# Editing an antibody against a Vibrio Dabb family protein

The target is a Dabb family protein from an unclassified Vibrio, possibly just one domain of it: MIRHLMLVEMKPEATTNEIEIAKQAFIDIPTKIAGIEAVEWGTNNSPEGKNKAYDLAIVMTFTDDSARNIYLTHREHDALKVHFKKIIQDIVVLDYTVY

The starting antibody Fv, with heavy (HC) and light (LC) chains each numbered sequentially: VH: QVQLVQSGAEVKKPGSSVKVSCKASGGNFDSHPFGWVRQAPGQGLEWVGSVYPINGLTNYARKFQGRVTITADKSSNIAYMELTSLRFEDTAVYYCARDGEDENLGFWGFDNDILRVWGQGTTVTVSS VL: QSALTQPPSASGSPGQSVTISCTGTYNDEDGNNEVSWYQQHAGKVPKLMIFEDSKRLSGVPDRFSGSKSGNTASLTVSGLQAEDEADYYCSSYDYIDGIHVFGGGTKLTVL

Computed backbone of the complex, before any changes:
Amino acid sequence: MIRHLMLVEMKPEATTNEIEIAKQAFIDIPTKIAGIEAVEWGTNNSPEGKNKAYDLAIVMTFTDDSARNIYLTHREHDALKVHFKKIIQDIVVLDYTVY
Amino acid sequence: QVQLVQSGAEVKKPGSSVKVSCKASGGNFDSHPFGWVRQAPGQGLEWVGSVYPINGLTNYARKFQGRVTITADKSSNIAYMELTSLRFEDTAVYYCARDGEDENLGFWGFDNDILRVWGQGTTVTVSS
Amino acid sequence: QSALTQPPSASGSPGQSVTISCTGTYNDEDGNNEVSWYQQHAGKVPKLMIFEDSKRLSGVPDRFSGSKSGNTASLTVSGLQAEDEADYYCSSYDYIDGIHVFGGGTKLTVL
Repeated sequence: MIRHLMLVEMKPEATTNEIEIAKQAFIDIPTKIAGIEAVEWGTNNSPEGKNKAYDLAIVMTFTDDSARNIYLTHREHDALKVHFKKIIQDIVVLDYTVY
Repeated sequence: QVQLVQSGAEVKKPGSSVKVSCKASGGNFDSHPFGWVRQAPGQGLEWVGSVYPINGLTNYARKFQGRVTITADKSSNIAYMELTSLRFEDTAVYYCARDGEDENLGFWGFDNDILRVWGQGTTVTVSS
Repeated sequence: QSALTQPPSASGSPGQSVTISCTGTYNDEDGNNEVSWYQQHAGKVPKLMIFEDSKRLSGVPDRFSGSKSGNTASLTVSGLQAEDEADYYCSSYDYIDGIHVFGGGTKLTVL
């Protein structure tokens, strides 16, 4: 399995409605693209204060490398990015294999 | 910074084929799709198509469907565009282009909206 | 089948402002097909100037500004200089078909 981890700094001006639209787009994407096993969306609740500027985590789990690559090149991913770009100030992406 | 260096000028006869190369260096070859743009003499920019190196997925402008093949070779870091059944109106400069590694926004992988880095162009002349 | 229409030419004297329009058929009422602008000097490769309708690429002078209203994007060059004489192309990514669309280009002349 492949995990696609996104740590997001949201724009200060992002509205609650824009954030909810982006969230729903991520939650819905497994119905539109095969090989997505899970999508998780959560705001930071760590008491350690080590999250720097990144308040939001999005974690996607793919069946394999091929499924992740299909997602990244898919038209529904392009459509999702229209909503996601509206709320992103900065992002860190890390992908890894789960054995 | 990624840099794109293209193959040299070509003179071809009508009905033949041309294959233009685009070598990428100084960046991650797989991180962005490679696009091809042409410009006929005295004319504007025209999109030909693209390839995603990570999976070989292609998207071609309708005008070129059936005549163009765009590929990427990860082992050599070279993208290719092959155009078949050449006509006089295919005479143009052919550019490869993609996004760069230094982006202001767009840390989410494939940003298809912008072509920040361009090759020097390859002149293809179709002449009898 | 998105198409972007630009005037074939524009001109201005040094120090003036010139606006180049880019009108397209968008499938999205919100104008979500973001517009980019490219500059091409004679005999040179195109250079990205503006992306996401109005954002300047690093190193682009602030006298270049982009905007979009409805179905029309605009590139404005203020404080016109001789070096601004070039061809200008608007472009948009059609994420439905996965292709780039270019306007026909505008030749900007500095008088």

Every structure and binding outcome here is a computational prediction, not a measurement.

## 1. Does LC N32->Y help or hurt?

Neither, as predicted. In CDR-L1, the asparagine rests against target V82. Tyrosine keeps that contact, reaches H83 and hydrogen-bonds to K86, while HC F110 loses target T73. The extra reach brings no net gain, so the starting design remains the template, the best design so far.

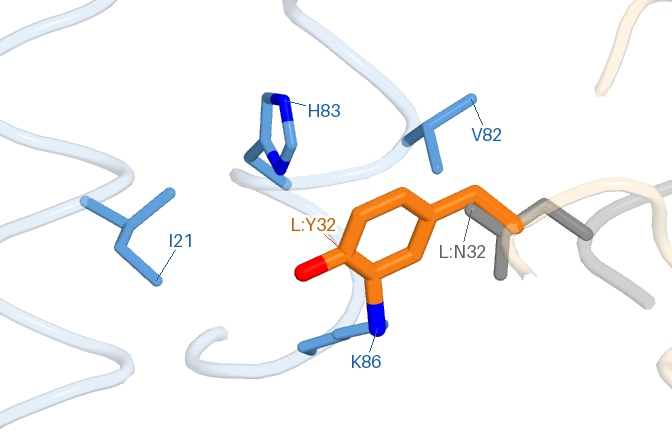
LC N32->Y near target V82, H83 and K86, with the old side chain gray, the new one orange and target residues blue. Here and below, any dashes link polar atoms that lie close in one sampled model; the text goes by what most predictions agree on, which may be fewer bonds.

## 2. How does HC I54->F change affinity?

It probably lowers it. This CDR-H2 isoleucine lies against target N69, and phenylalanine touches T73 as well. The contacts don't explain the loss, though a rigid ring may fit this helix less comfortably. The template keeps isoleucine.

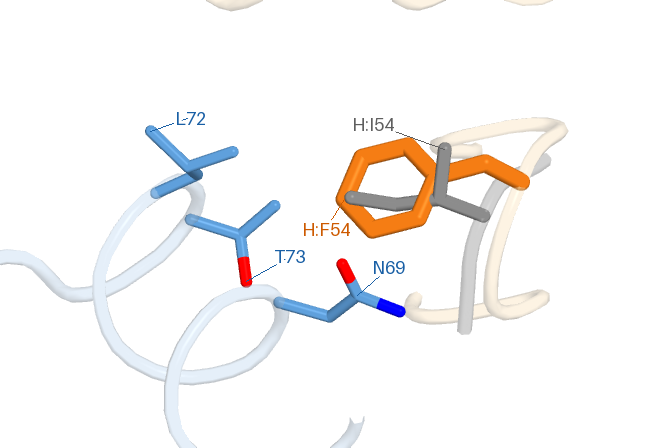
HC I54->F beside target N69, L72 and T73.

## 3. Should I prioritize the mutant with HC L57->D and LC E34->Q?

No, predicted binding falls sharply. In the template, HC L57 of CDR-H2 covers target T73, and LC E34 of CDR-L1 forms a salt bridge with target K85. The mutant cannot be placed reliably, so its contacts are unknown. Putting charge at a nonpolar contact and neutralizing a salt bridge could each be costly. Neither edit is kept.

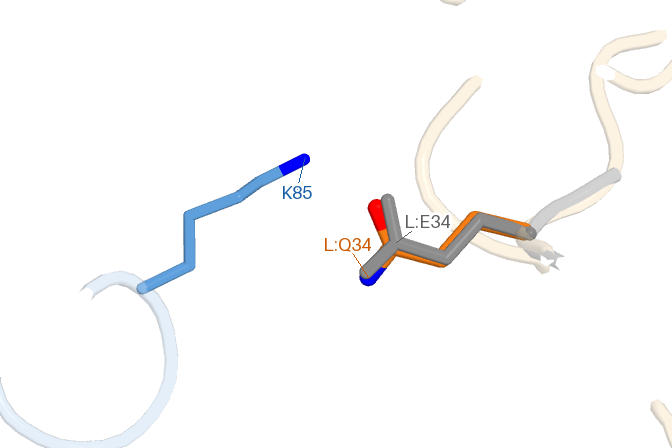
LC E34->Q near target K85, with the mutant laid onto the earlier design's pose.

## 4. Hypothetically, would LC G98->Q make binding worse or better?

Better, the prediction says. The CDR-L3 glycine only grazes target R75. Glutamine lies along R75 and hydrogen-bonds to D78 and the backbone of T73, although HC N59 loses its bond to R75. An amide both donates and accepts hydrogen bonds, which plausibly suits this polar patch. The mutant becomes the template.

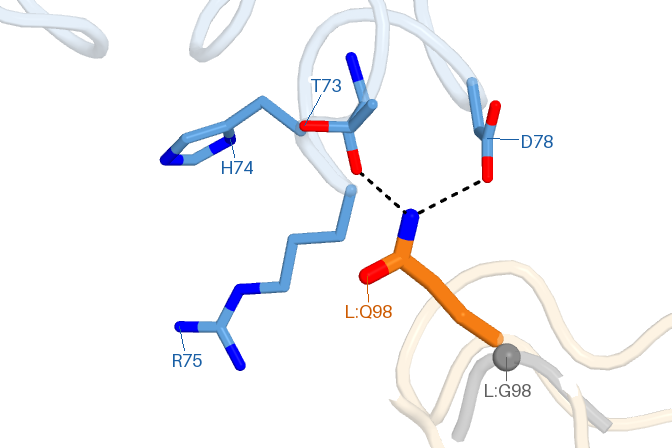
LC G98->Q among target T73, H74, R75 and D78.

## 5. I'm curious: does LC E52->D hold the target more firmly than the template does?

No, less firmly in the model. At this CDR-L2 position, both the template's glutamate and the aspartate make only marginal contact with target K85, so the contacts leave the drop unexplained. The shorter acid may bring its charge toward the lysine less easily. Glutamate stays.

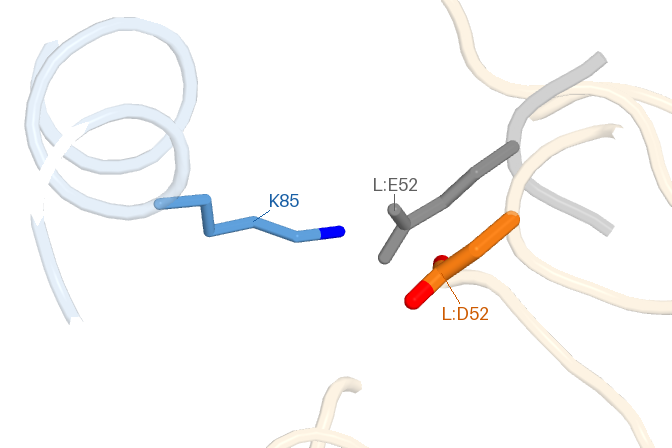
LC E52->D near target K85.

## 6. Which way does binding move with HC D111->Y and LC I96->Y?

Upward: predicted binding improves. In CDR-H3, HC D111 hardly reaches target K81 and K85, whereas tyrosine rests against K85. In CDR-L3, LC I96 skims target R75, whereas tyrosine lies against it and adds a hydrogen bond through its own backbone. Aromatic rings can cover the long stems of lysine and arginine, which may explain the gain.

Elsewhere, LC E52 gains a salt bridge with target K85, and HC F110 trades its backbone bond to K81 for contact with I88. Neither edit can be credited alone, and both enter the template.

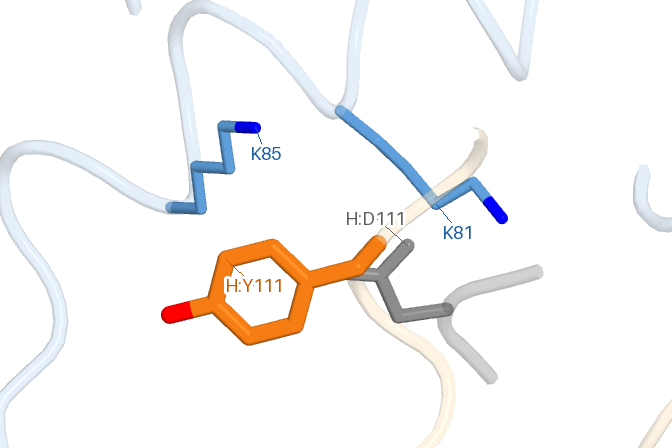
HC D111->Y beside target K81 and K85.

## 7. Does HC Y52->E help or hurt?

It hurts predicted binding badly. The CDR-H2 tyrosine sits against target T73. Glutamate still touches T73 and even hydrogen-bonds to it, but the pose shifts, and HC I54 leaves target N69, L72 and T73 for I70. The ring may help seat this loop on the helix. The edit is dropped.

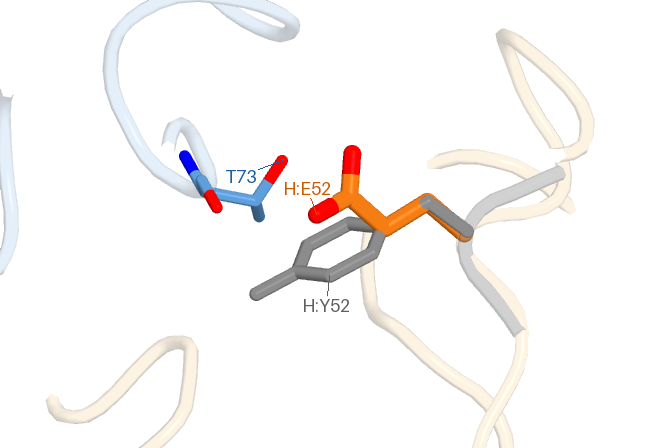
HC Y52->E at target T73, with the old binder laid onto the new pose.

## 8. How does LC Q98->D change affinity?

It probably lowers it a great deal. Glutamine's contacts with target T73, R75 and D78 vanish, and the aspartate puts a negative charge close to D78. Other contacts go too, including LC N32 with target V82. Repulsion and lost hydrogen bonds likely both contribute, so the template keeps glutamine.

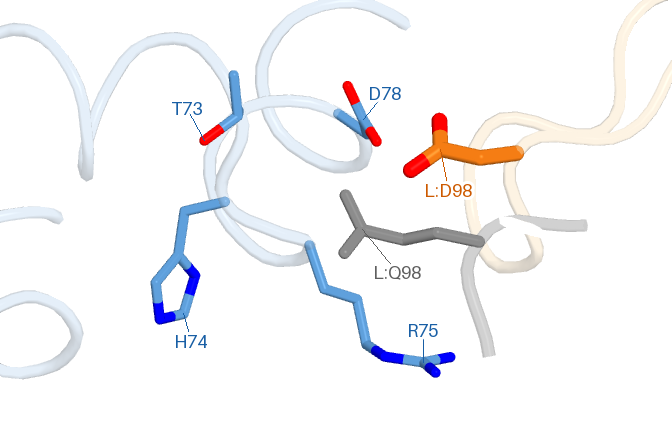
LC Q98->D among target T73, H74, R75 and D78.

## 9. Should I prioritize HC Y52->N?

No, expected binding falls steeply. Asparagine replaces the ring's packing with a hydrogen bond to target T73, and the pose moves again. HC I54 loses target L72 and T73, and HC N55 loses its bond to the N69 backbone. Since asparagine is neutral, charge alone seems unlikely to explain the glutamate result. Tyrosine stays.

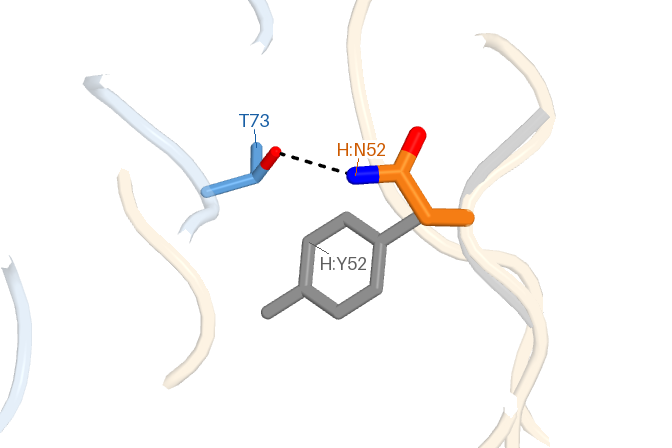
HC Y52->N at target T73, with the old binder laid onto the new pose.

## 10. Would HC Y52->F make binding worse or better?

Neither, by prediction. Phenylalanine rests on target T73 just as tyrosine does. Together with the two polar replacements, this suggests that the ring matters and its hydroxyl is dispensable. The template is unchanged.

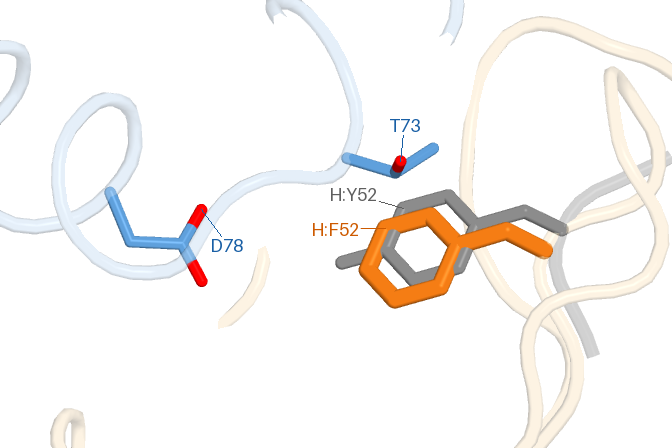
HC Y52->F near target T73 and D78.

## 11. Does the mutant with LC Y93->V and LC Y96->L grip the target more firmly?

No, far less firmly in the model. In CDR-L3, LC Y93 touches and hydrogen-bonds to target D78, while valine makes no lasting contact. LC L96 keeps the backbone bond to target R75 but loses the ring's packing. Both smaller residues give up contact, so the cost cannot be divided between them. Both tyrosines stay.

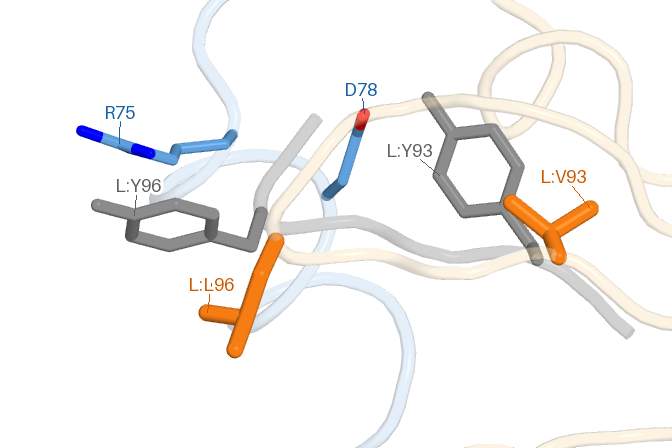
LC Y93->V and LC Y96->L near target R75 and D78.

## 12. In which direction does HC G109->Y move binding?

The prediction shows no real change. This CDR-H3 glycine hydrogen-bonds to target K81 through its backbone, whereas tyrosine only brushes K81. The bulk seems tolerated without adding anything useful, and the template keeps glycine.

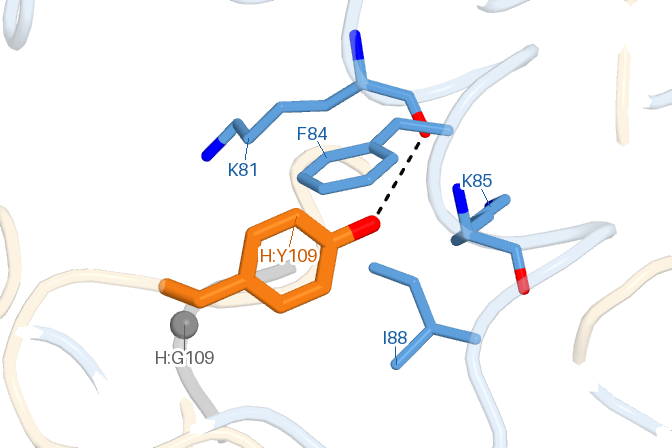
HC G109->Y near target K81, F84, K85 and I88.

## 13. Does LC E34->D help or hurt?

Neither, as modelled. The shorter acid preserves the salt bridge with target K85, so charge appears to matter more than length here, unlike at LC 52. The template retains glutamate.

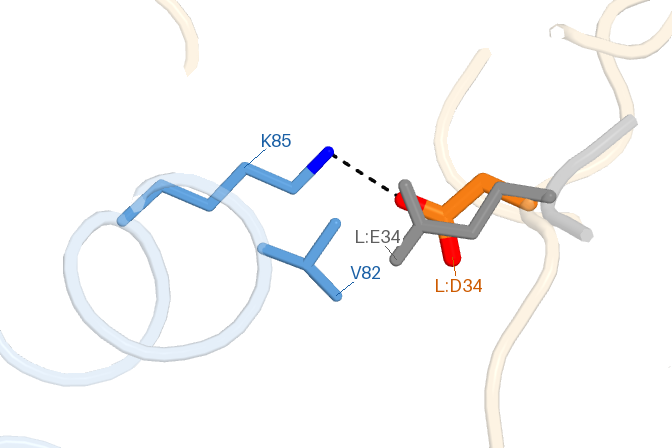
LC E34->D near target V82 and K85.

## 14. How does HC F110->L change affinity?

It probably raises it. The CDR-H3 phenylalanine touches target F84, K85, I88 and I91, while leucine keeps only K85 and I88. The contacts alone don't explain the gain, but a smaller, more flexible nonpolar side chain may settle here with less strain. This mutant becomes the template.

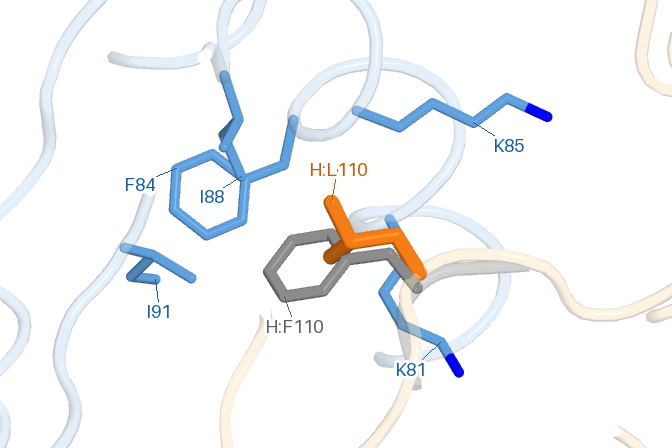
HC F110->L among target K81, F84, K85, I88 and I91.

## 15. Should I prioritize HC G109->F together with HC L110->I?

No, computed binding falls. HC F109 leans on target K81 in place of glycine's backbone bond. HC I110 makes a backbone bond to K81 but gives up leucine's packing against K85 and I88. HC D113 gains a salt bridge with target K85, while HC N112 loses its packing on D78. Tyrosine was tolerated at HC 109, which casts suspicion on the isoleucine, though that test used an earlier template. Neither edit is kept.

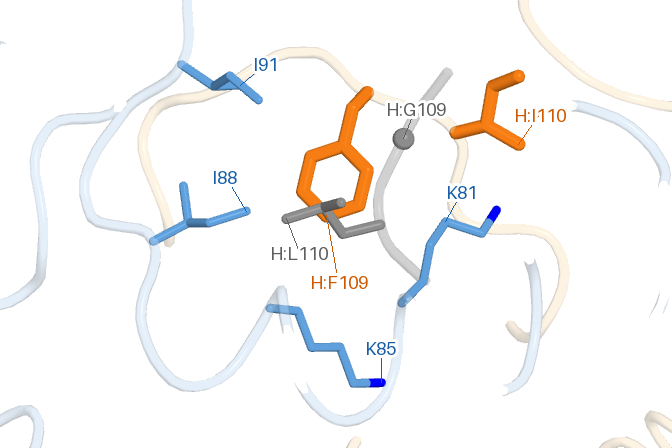
HC G109->F and HC L110->I near target K81, K85, I88 and I91, with the old binder laid onto the new pose.

## 16. Would HC Y52->A with HC L110->Y make binding worse or better?

Worse, the prediction says. Alanine scarcely reaches target T73, and HC Y110 lies against L72 and T73 instead of K85 and I88. The pose shifts, with HC Y111 also leaving target K85. Losing the HC 52 ring again coincides with a changed pose, but either edit could be responsible. The template stands.

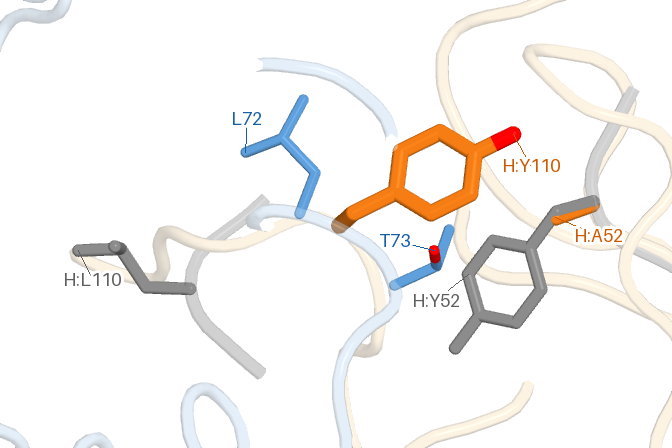
HC Y52->A and HC L110->Y near target L72 and T73, with the old binder laid onto the new pose.

## 17. Does LC D30->E leave the target more firmly bound?

No, about as firmly in the model. The CDR-L1 aspartate grazes target H83, and glutamate grazes V82 as well. Neither engages closely, which may be why length matters little. The edit is not carried forward.

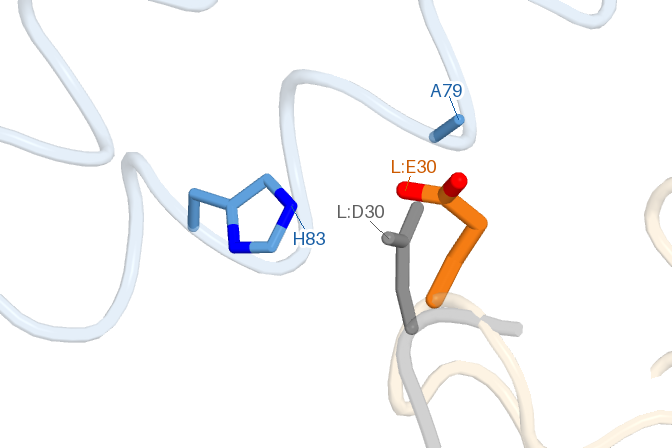
LC D30->E near target A79 and H83.

## What does this target want from a binder?

The best design is mutant 14, carrying HC F110->L, HC D111->Y, LC I96->Y and LC G98->Q. Its modelled interface is confident, and it is predicted to bind far better than the starting design.

Its sequence is: VH: QVQLVQSGAEVKKPGSSVKVSCKASGGNFDSHPFGWVRQAPGQGLEWVGSVYPINGLTNYARKFQGRVTITADKSSNIAYMELTSLRFEDTAVYYCARDGEDENLGFWGLYNDILRVWGQGTTVTVSS VL: QSALTQPPSASGSPGQSVTISCTGTYNDEDGNNEVSWYQQHAGKVPKLMIFEDSKRLSGVPDRFSGSKSGNTASLTVSGLQAEDEADYYCSSYDYYDQIHVFGGGTKLTVL

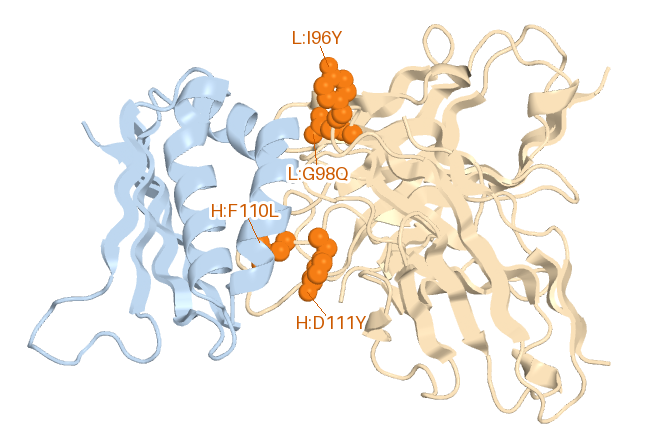
The whole final complex, with the target pale blue, the binder pale orange and side chains that differ from the start as orange spheres.

The predictions favor a binder that covers three patches on a largely helical surface.

Around target T73, they favor an aromatic ring at HC 52, either tyrosine or phenylalanine, and isoleucine over phenylalanine at HC 54. HC N55 and HC L57 complete this patch, though neither was varied alone.

At target R75 and D78, they favor a neutral hydrogen-bonding glutamine at LC 98. Tyrosines at LC 93 and LC 96 also appear useful, on the evidence of paired edits.

Around target K85 and I88, they favor leucine at HC 110, with the tyrosine at HC 111 supported only as part of a pair. Acids flank the lysine: either length serves at LC 34, while glutamate is preferred at LC 52.

The predictions argue against replacing the HC 52 ring with a polar side chain, placing an acid at LC 98 beside target D78, or shrinking both LC Y93 and LC Y96. They also discourage combining an acid at HC 57 with loss of the LC 34 charge. More contact is not enough by itself, since larger residues at LC 32 and HC 54 touch more of the target without improving predicted binding.